Side-chain substitutions in a minibinder against an H-type lectin domain

The target was an H-type lectin domain-containing protein from Paracoccaceae, possibly a single domain of it. Its binding site lay across β-strands and neighbouring loops.

Target sequence: MQKIRSNLIGIDEGSFTLFSHYDTGGKMWNGSGPREVKRLITFSEPFASPPSVHVAITLWDVNHSRNKRVDYRTDAITTTDFSVIFRTWSDTKIALVRMSWRAIGEVPDPDNIWILSD

Starting minibinder, 78 residues: DKEIEEKLIKQFSKTMISYIERYAKDEKEIQEFFEETLEFVKYDFAFEGEVSEDSPEWQELKEKLKKLYEKIVKEKLN

The two are predicted to dock like this:
Amino acid sequence: MQKIRSNLIGIDEGSFTLFSHYDTGGKMWNGSGPREVKRLITFSEPFASPPSVHVAITLWDVNHSRNKRVDYRTDAITTTDFSVIFRTWSDTKIALVRMSWRAIGEVPDPDNIWILSD
Amino acid sequence: DKEIEEKLIKQFSKTMISYIERYAKDEKEIQEFFEETLEFVKYDFAFEGEVSEDSPEWQELKEKLKKLYEKIVKEKLN
Repeated sequence: MQKIRSNLIGIDEGSFTLFSHYDTGGKMWNGSGPREVKRLITFSEPFASPPSVHVAITLWDVNHSRNKRVDYRTDAITTTDFSVIFRTWSDTKIALVRMSWRAIGEVPDPDNIWILSD
Repeated sequence: DKEIEEKLIKQFSKTMISYIERYAKDEKEIQEFFEETLEFVKYDFAFEGEVSEDSPEWQELKEKLKKLYEKIVKEKLN
């Protein structure tokens, strides 16, 4: 359980297209075996400490006749950014993925900011 | 749409600066990251702008991003 002690909590969020490989012949559509896409996502403003981040698929376009193998996670959550890592493997063919994300965490309080010594 | 374009340019700038300052080991990694990030912006622009990925509107934005990339690299690596 992440606990937040702060006078000011920020919520940042967005959506994005992670890949579109159908028309380009990209690896998620035309490849086989282990495959991954990694994308760095930058917050609109920095958090005071690394936030809690959730990601979810909002759109996926998959081959109708192949097994549906999807694994994704967040990685390297900092005060300024995080990464999404999306994996598939074996015979899975994925044409397009869109995702959304939400970050919740402590933000700098302009009424209680003190001078940083370092 | 100009609002969509401005949003994507701002996000591109933040993402490139963060990568160069925090993660990149050399200029090869920066160039590879730029090319990858350009693909992500293309996807978002096509979807949000409801245009083809090979549209003239994308080509114009792509050129702006290349110029911005060159400026960022020059400022951060010198």

The binder approached with two helices. Helix 1 faced target Leu40, Thr42, Ser44, Thr80 and Asp81, while helix 2 covered target Phe16 to Ser20, Val37, Arg39 and Arg98 and also reached Leu40. Every structure and binding outcome described here was computed rather than measured. Each mutant was made from, and compared with, the best design so far, called the reference.

1. Ser18 to Val with Phe47 to Tyr gave a binder predicted to be improved. Binder Ser18 had hydrogen-bonded to target Asp81; valine instead packed against it and target Thr42. Binder Arg22 gained a salt bridge to that aspartate and a hydrogen bond to target Thr78, perhaps because serine no longer competed for the carboxylate. Tyr47 lay against target Arg98, as phenylalanine had. Neither substitution could be credited alone, and both entered the reference.

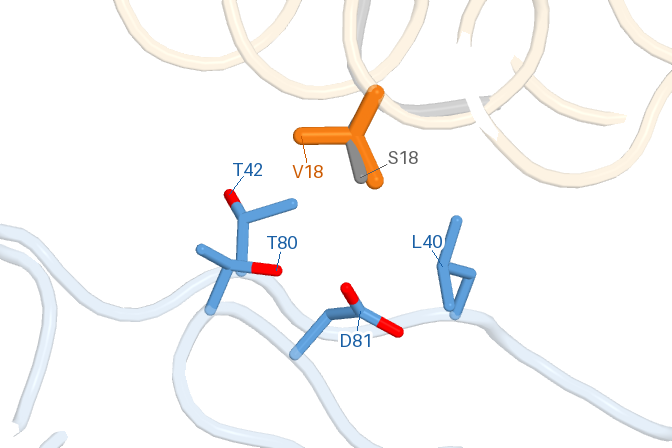
Ser18 to Val beside target Leu40, Thr42, Thr80 and Asp81, with the old side chain gray, the new one orange and target residues blue. Here and below, any dashes link polar atoms that lie close in one sampled model; some don't hold up in repeat predictions, and the text doesn't count them.

2. Arg22 to Glu, Glu39 to Asp and Asp44 to Met together were a heavy loser in predicted binding. The mutant could not be placed reliably on the target. Binder Arg22 and Asp44 had formed salt bridges with target Asp81 and Arg39, respectively, whereas binder Glu39 had no consistent contact. Reversing one paired charge and removing the other probably explained the loss.

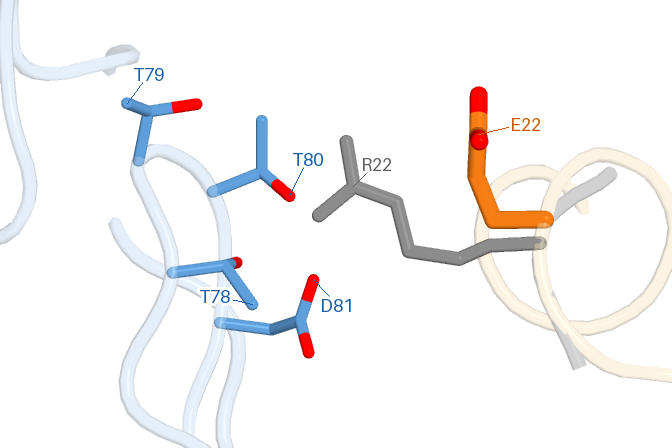
Arg22 to Glu, overlaid on the reference pose near target Thr78, Thr80 and Asp81.

3. After Asp44 to Phe and Tyr47 to Val, computed affinity stood far below that of the reference, and no dependable binding mode emerged. Phenylalanine could reproduce neither the aspartate's salt bridge to target Arg39 nor its hydrogen bond to the backbone of target Thr17. Valine, short and branched, was probably also a poor replacement for a flat ring against target Arg98.

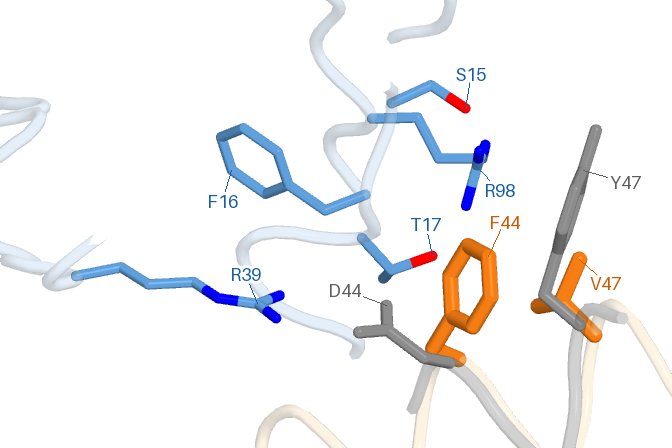
Asp44 to Phe and Tyr47 to Val, overlaid on the reference pose near target Thr17, Arg39 and Arg98.

4. With Tyr23 to Phe and Glu36 to Lys, affinity was estimated to be much lower than the reference's. The binder's placement became uncertain. Its Tyr23 had rested against target Leu40 and Asp81 and hydrogen-bonded to the latter, so losing the hydroxyl may have been costly. Binder Glu36 had only grazed target Lys38, but a lysine there could have introduced repulsion.

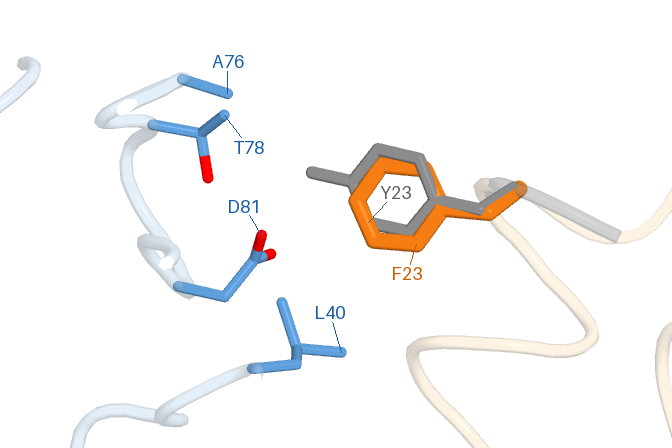
Tyr23 to Phe, superimposed on the reference pose beside target Leu40 and Asp81.

5. After Tyr23 to Arg and Phe40 to Gln, the binder was expected to show a loss in affinity. Arg23 kept contact with target Leu40, hydrogen-bonded to the backbone of target Ala76 and paired with target Asp81. However, binder Arg22 lost its bonds to target Asp81 and Thr78, suggesting that the adjacent arginines competed for one carboxylate. Gln40 packed and hydrogen-bonded with target Arg39 but lacked the ring's contact with target Val37.

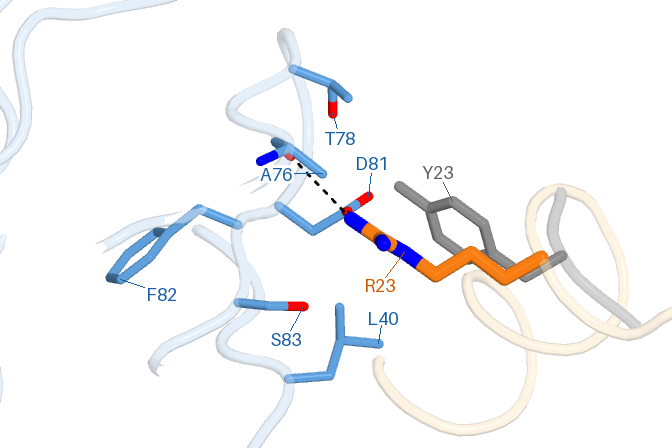
Tyr23 to Arg among target Leu40, Ala76, Thr78 and Asp81.

6. For Glu36 to Tyr, Phe40 to Leu and Tyr47 to Ile, the prediction was much worse binding, with no well-defined complex. Aliphatic side chains replaced the rings that had met target Val37 and Arg39 (binder Phe40) and target Arg98 (binder Tyr47), while a bulky ring arrived near target Lys38. Aromatic faces often pack well against arginine, so their removal was one plausible cause.

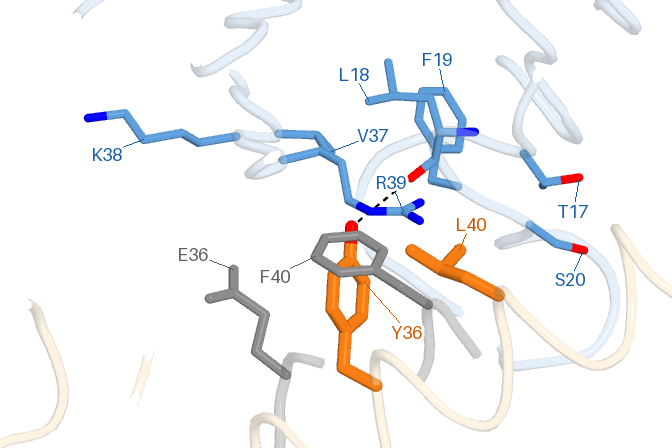
Phe40 to Leu and Glu36 to Tyr near target Val37, Lys38 and Arg39.

7. Val18 to Trp, Glu36 to Arg and Asp44 to Glu yielded a binder predicted to be severely impaired. Its position on the target was unresolved. Tryptophan may have been too large for valine's place against target Thr42 and Asp81, and arginine brought like charge near target Lys38. Glutamate preserved the negative charge facing target Arg39, but its extra methylene could have disturbed the bonding geometry.

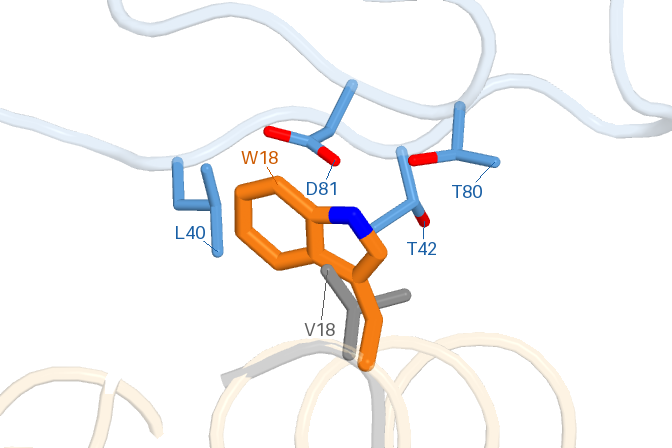
Val18 to Trp, overlaid on the reference pose beside target Leu40, Thr42, Thr80 and Asp81.

8. Arg22 to Lys, Phe40 to Gln and Asp44 to Trp lost by a wide margin in modelled binding. No trustworthy arrangement of the complex was found. Tryptophan removed the carboxylate that had engaged target Thr17 and Arg39, a likely penalty. Lysine retained a positive charge but lacked arginine's broad guanidinium group, which suited the polar cluster of target Thr78, Thr80 and Asp81.

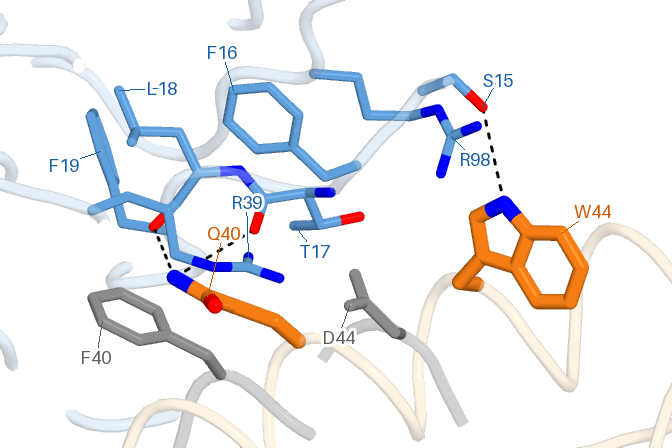
Phe40 to Gln and Asp44 to Trp near target Phe16, Thr17, Arg39 and Arg98.

9. Following Lys14 to His and Tyr43 to Phe, predicted affinity stood below that of the reference. Binder Lys14 had hydrogen-bonded to the backbone of target Ser44, whereas the shorter histidine only brushed target Thr42 to Ser44. The new phenylalanine preserved packing with target Thr17, Phe19 and Ser20, and binder Phe40 gained contact with target Leu18. The lost backbone bond therefore seemed the likelier cause.

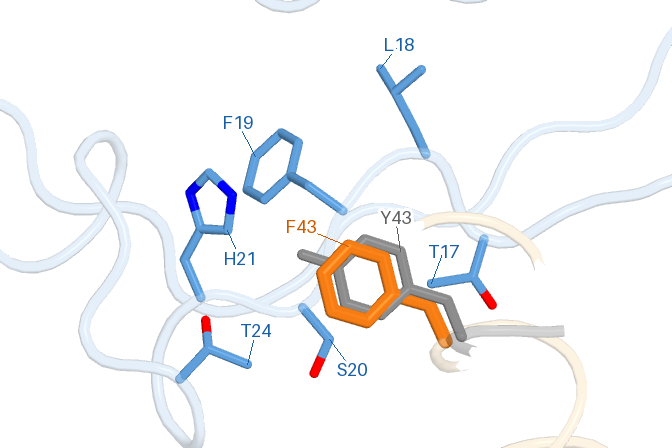
Tyr43 to Phe beside target Thr17, Leu18, Phe19 and Ser20.

10. The mutant carrying Val18 to Thr and Phe33 to Met had a lower estimated affinity than the reference. Threonine, similar in shape to valine but polar, touched target Leu40 and Asp81 instead of Thr42 and Asp81. Flexible methionine did not maintain the ring's contact with target Leu40, and binder Thr15 lost its hydrogen bond to target Thr42. Either substitution could have loosened this patch.

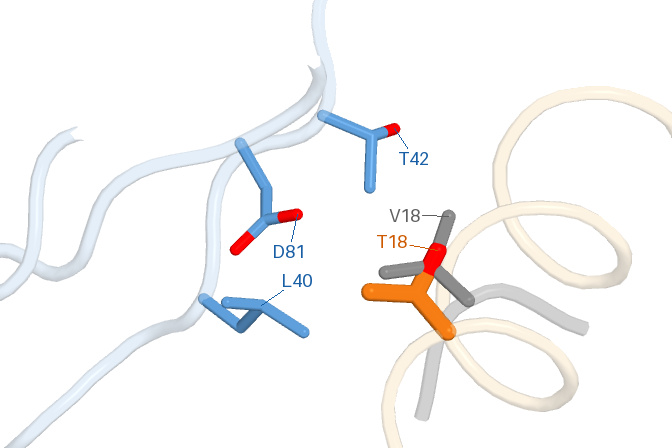
Val18 to Thr with target Leu40, Thr42 and Asp81.

11. After Lys14 to Glu and Tyr47 to Ala, a large loss in affinity was expected, and the binder had no reliable placement. Glutamate could not donate a hydrogen bond to the backbone of target Ser44 as lysine could, and alanine left little to cover target Arg98. Both helices had probably lost a point of attachment.

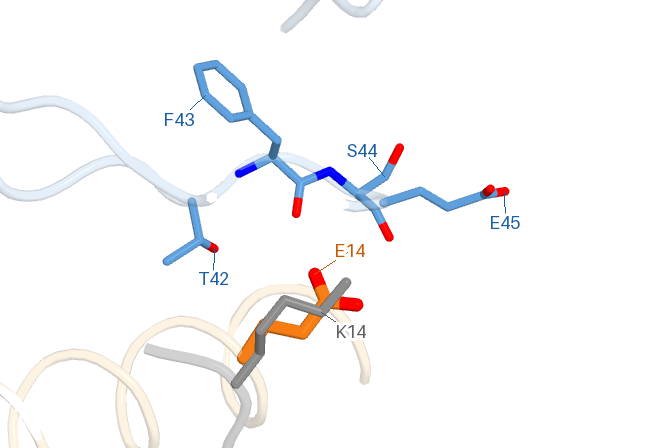
Lys14 to Glu beside target Thr42, Phe43, Ser44 and Glu45.

12. For Val18 to Phe with Tyr19 to Phe, the forecast was, in short, far worse binding. The geometry of the complex remained uncertain. Binder Tyr19 had touched target Leu40 only lightly, while Val18 sat against target Thr42 and Asp81. As with tryptophan earlier, crowding at binder position 18 was a reasonable inference, although the missing tyrosine hydroxyl might also have mattered.

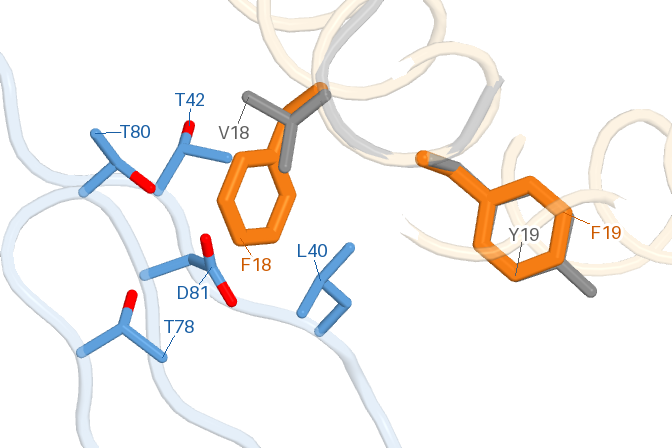
Val18 to Phe and Tyr19 to Phe, superimposed on the reference pose near target Leu40, Thr42 and Asp81.

13. On Lys14 to Arg with Tyr43 to Asp, the computed verdict was an improved binder. Arginine moved the backbone hydrogen bond from target Ser44 to target Phe43 and packed against the serine. Binder Asp43 kept contact with target Thr17 but gave up target Phe19 and Ser20, so the tyrosine's broader packing appeared dispensable. Arginine's reach may have suited the target loop, though its effect was not isolated. Both substitutions were carried forward.

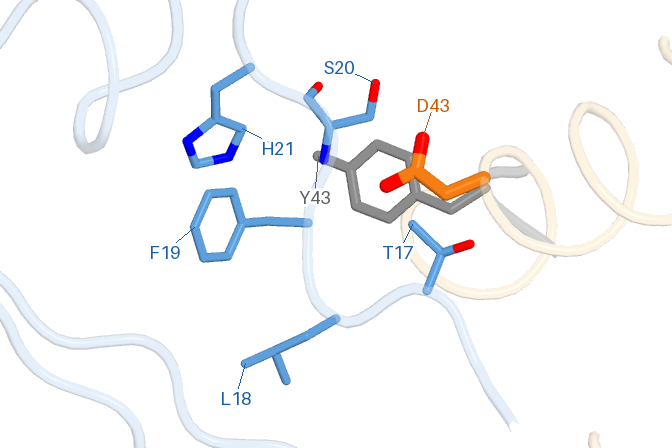
Tyr43 to Asp beside target Thr17, Phe19 and Ser20.

14. Arg14 to Tyr with Tyr47 to Phe was a loser in predicted binding. Tyr14 rested on target Thr42 without arginine's bond to the loop backbone. Phe47 still met target Arg98 and also reached target Leu59. Binder Arg22 gained packing with target Thr80 but lost its bonds to target Thr78 and Asp81. The added packing apparently failed to repay the lost polar interactions.

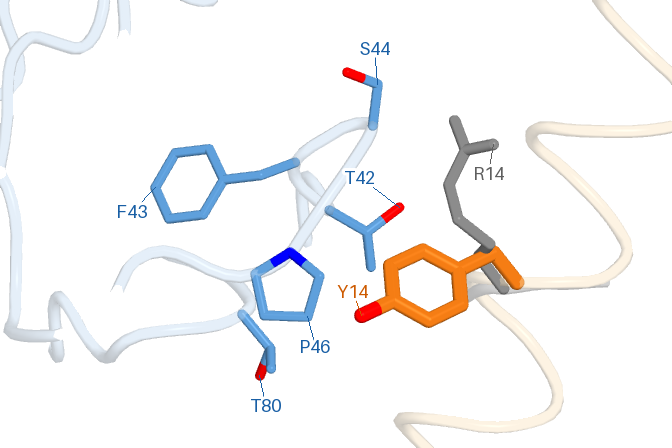
Arg14 to Tyr near target Thr42, Phe43, Ser44 and Thr80.

15. After Thr37 to His, Asp43 to Asn and Glu53 to Val, modelled affinity stood above that of the reference. Unlike threonine, His37 grazed target Arg39 and Leu40. Asn43 retained contact with target Thr17, binder loop position 53 had no persistent contact before or after, and binder Arg14 gained packing with target Phe43. These small changes did not clearly explain the gain. All three substitutions joined the reference.

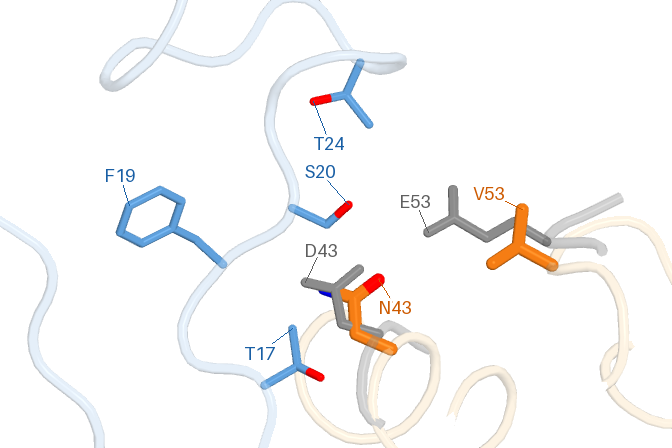
Asp43 to Asn and Glu53 to Val, shown with target Thr17, Phe19, Ser20 and Thr24.

16. With Tyr23 to His and Phe40 to Gly, estimated affinity was far lower than the reference's. Histidine kept contact with target Leu40 but not Asp81. Glycine, which also tends to destabilize helices, lost target Val37 and scarcely reached Arg39, and binder Thr15 no longer packed with target Leu40. New bonds from binder Arg14 to the target Ser44 backbone, and from binder Asp44 to target Thr17 and Arg98, evidently did not compensate.

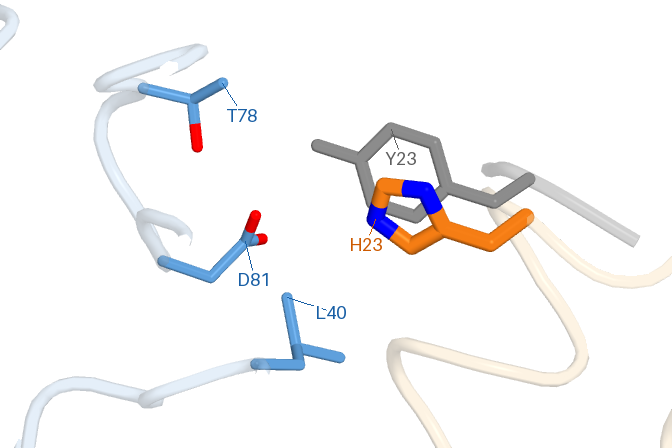
Tyr23 to His beside target Leu40, Thr78 and Asp81.

17. After Phe40 to Gln, Glu50 to Arg and Gln59 to Glu, the binder was expected to show rough parity in affinity with the reference, which was retained. Glutamine kept contact with target Arg39 but not Val37, and binder Arg14 lost its packing with target Phe43. Binder positions 50, in a loop, and 59, in helix 3, made no lasting target contact in either design. The ring at binder position 40 thus seemed replaceable.

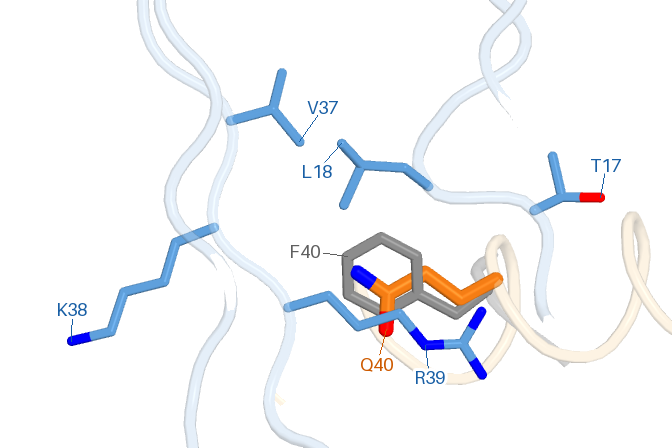
Phe40 to Gln near target Val37, Lys38 and Arg39.

18. For Phe40 to Gln with Trp58 to Ala, the prediction was little or no change in binding, and the reference was kept. Gln40 again lay against target Arg39 without Val37, this time hydrogen-bonding to the backbone of target Lys38. Neither residue at position 58, in binder helix 3, engaged the target steadily. The repeated tolerance of glutamine suggested that the other substitutions had caused the losses in mutants 5 and 8, although those came from an earlier reference.

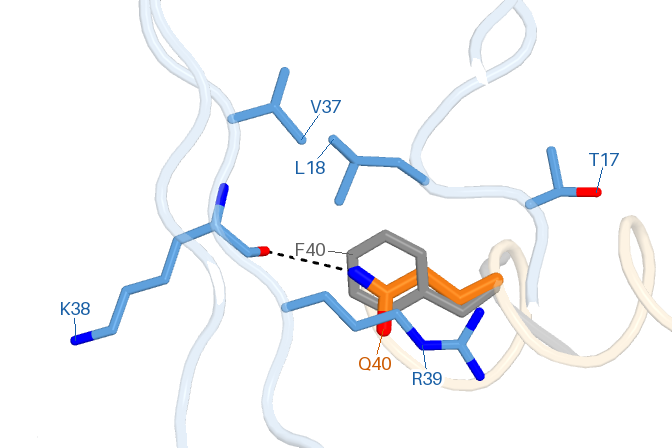
Phe40 to Gln with target Thr17, Leu18, Val37, Lys38 and Arg39.

The best design overall was mutant 15, predicted to bind far better than the start, with a confidently modelled interface. Its net substitutions were Lys14 to Arg, Ser18 to Val, Thr37 to His, Tyr43 to Asn, Phe47 to Tyr and Glu53 to Val.

Final sequence: DKEIEEKLIKQFSRTMIVYIERYAKDEKEIQEFFEEHLEFVKNDFAYEGEVSVDSPEWQELKEKLKKLYEKIVKEKLN

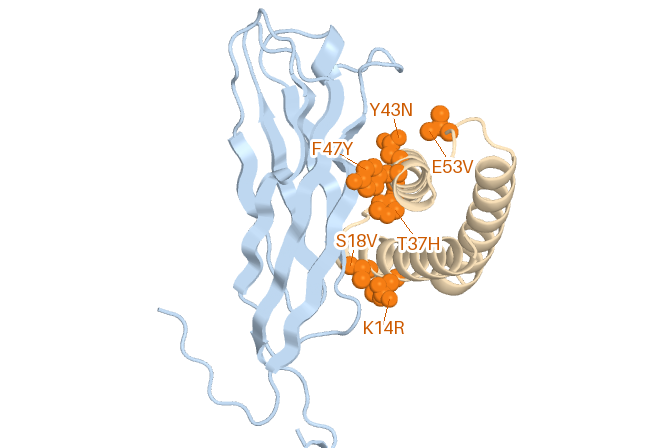
The whole final complex, with the target pale blue, the binder pale orange and side chains that differ from the start as orange spheres.

Because every mutant combined substitutions, the preferences of single positions remained inferences. On binder helix 1, the predictions favored Arg14 reaching the backbone of target Phe43, Thr15 hydrogen-bonding to target Thr42, and a compact, nonpolar Val18 against target Thr42 and Asp81. That aspartate was best served by a salt bridge from binder Arg22 and a hydrogen bond from binder Tyr23, whose ring joined Tyr19 and Phe33 around target Leu40.

On helix 2, they favored Asp44 linking target Arg39 and the Thr17 backbone, and an aromatic residue, tyrosine in the best design, at position 47 against target Arg98. Binder position 40 accepted phenylalanine or glutamine along target Arg39, and a small polar residue sufficed at position 43. The predictions argued against bulky rings at binder position 18, negative charge at 14 or 22, replacing Tyr23 or Asp44, glycine at 40, and removing the ring at 47.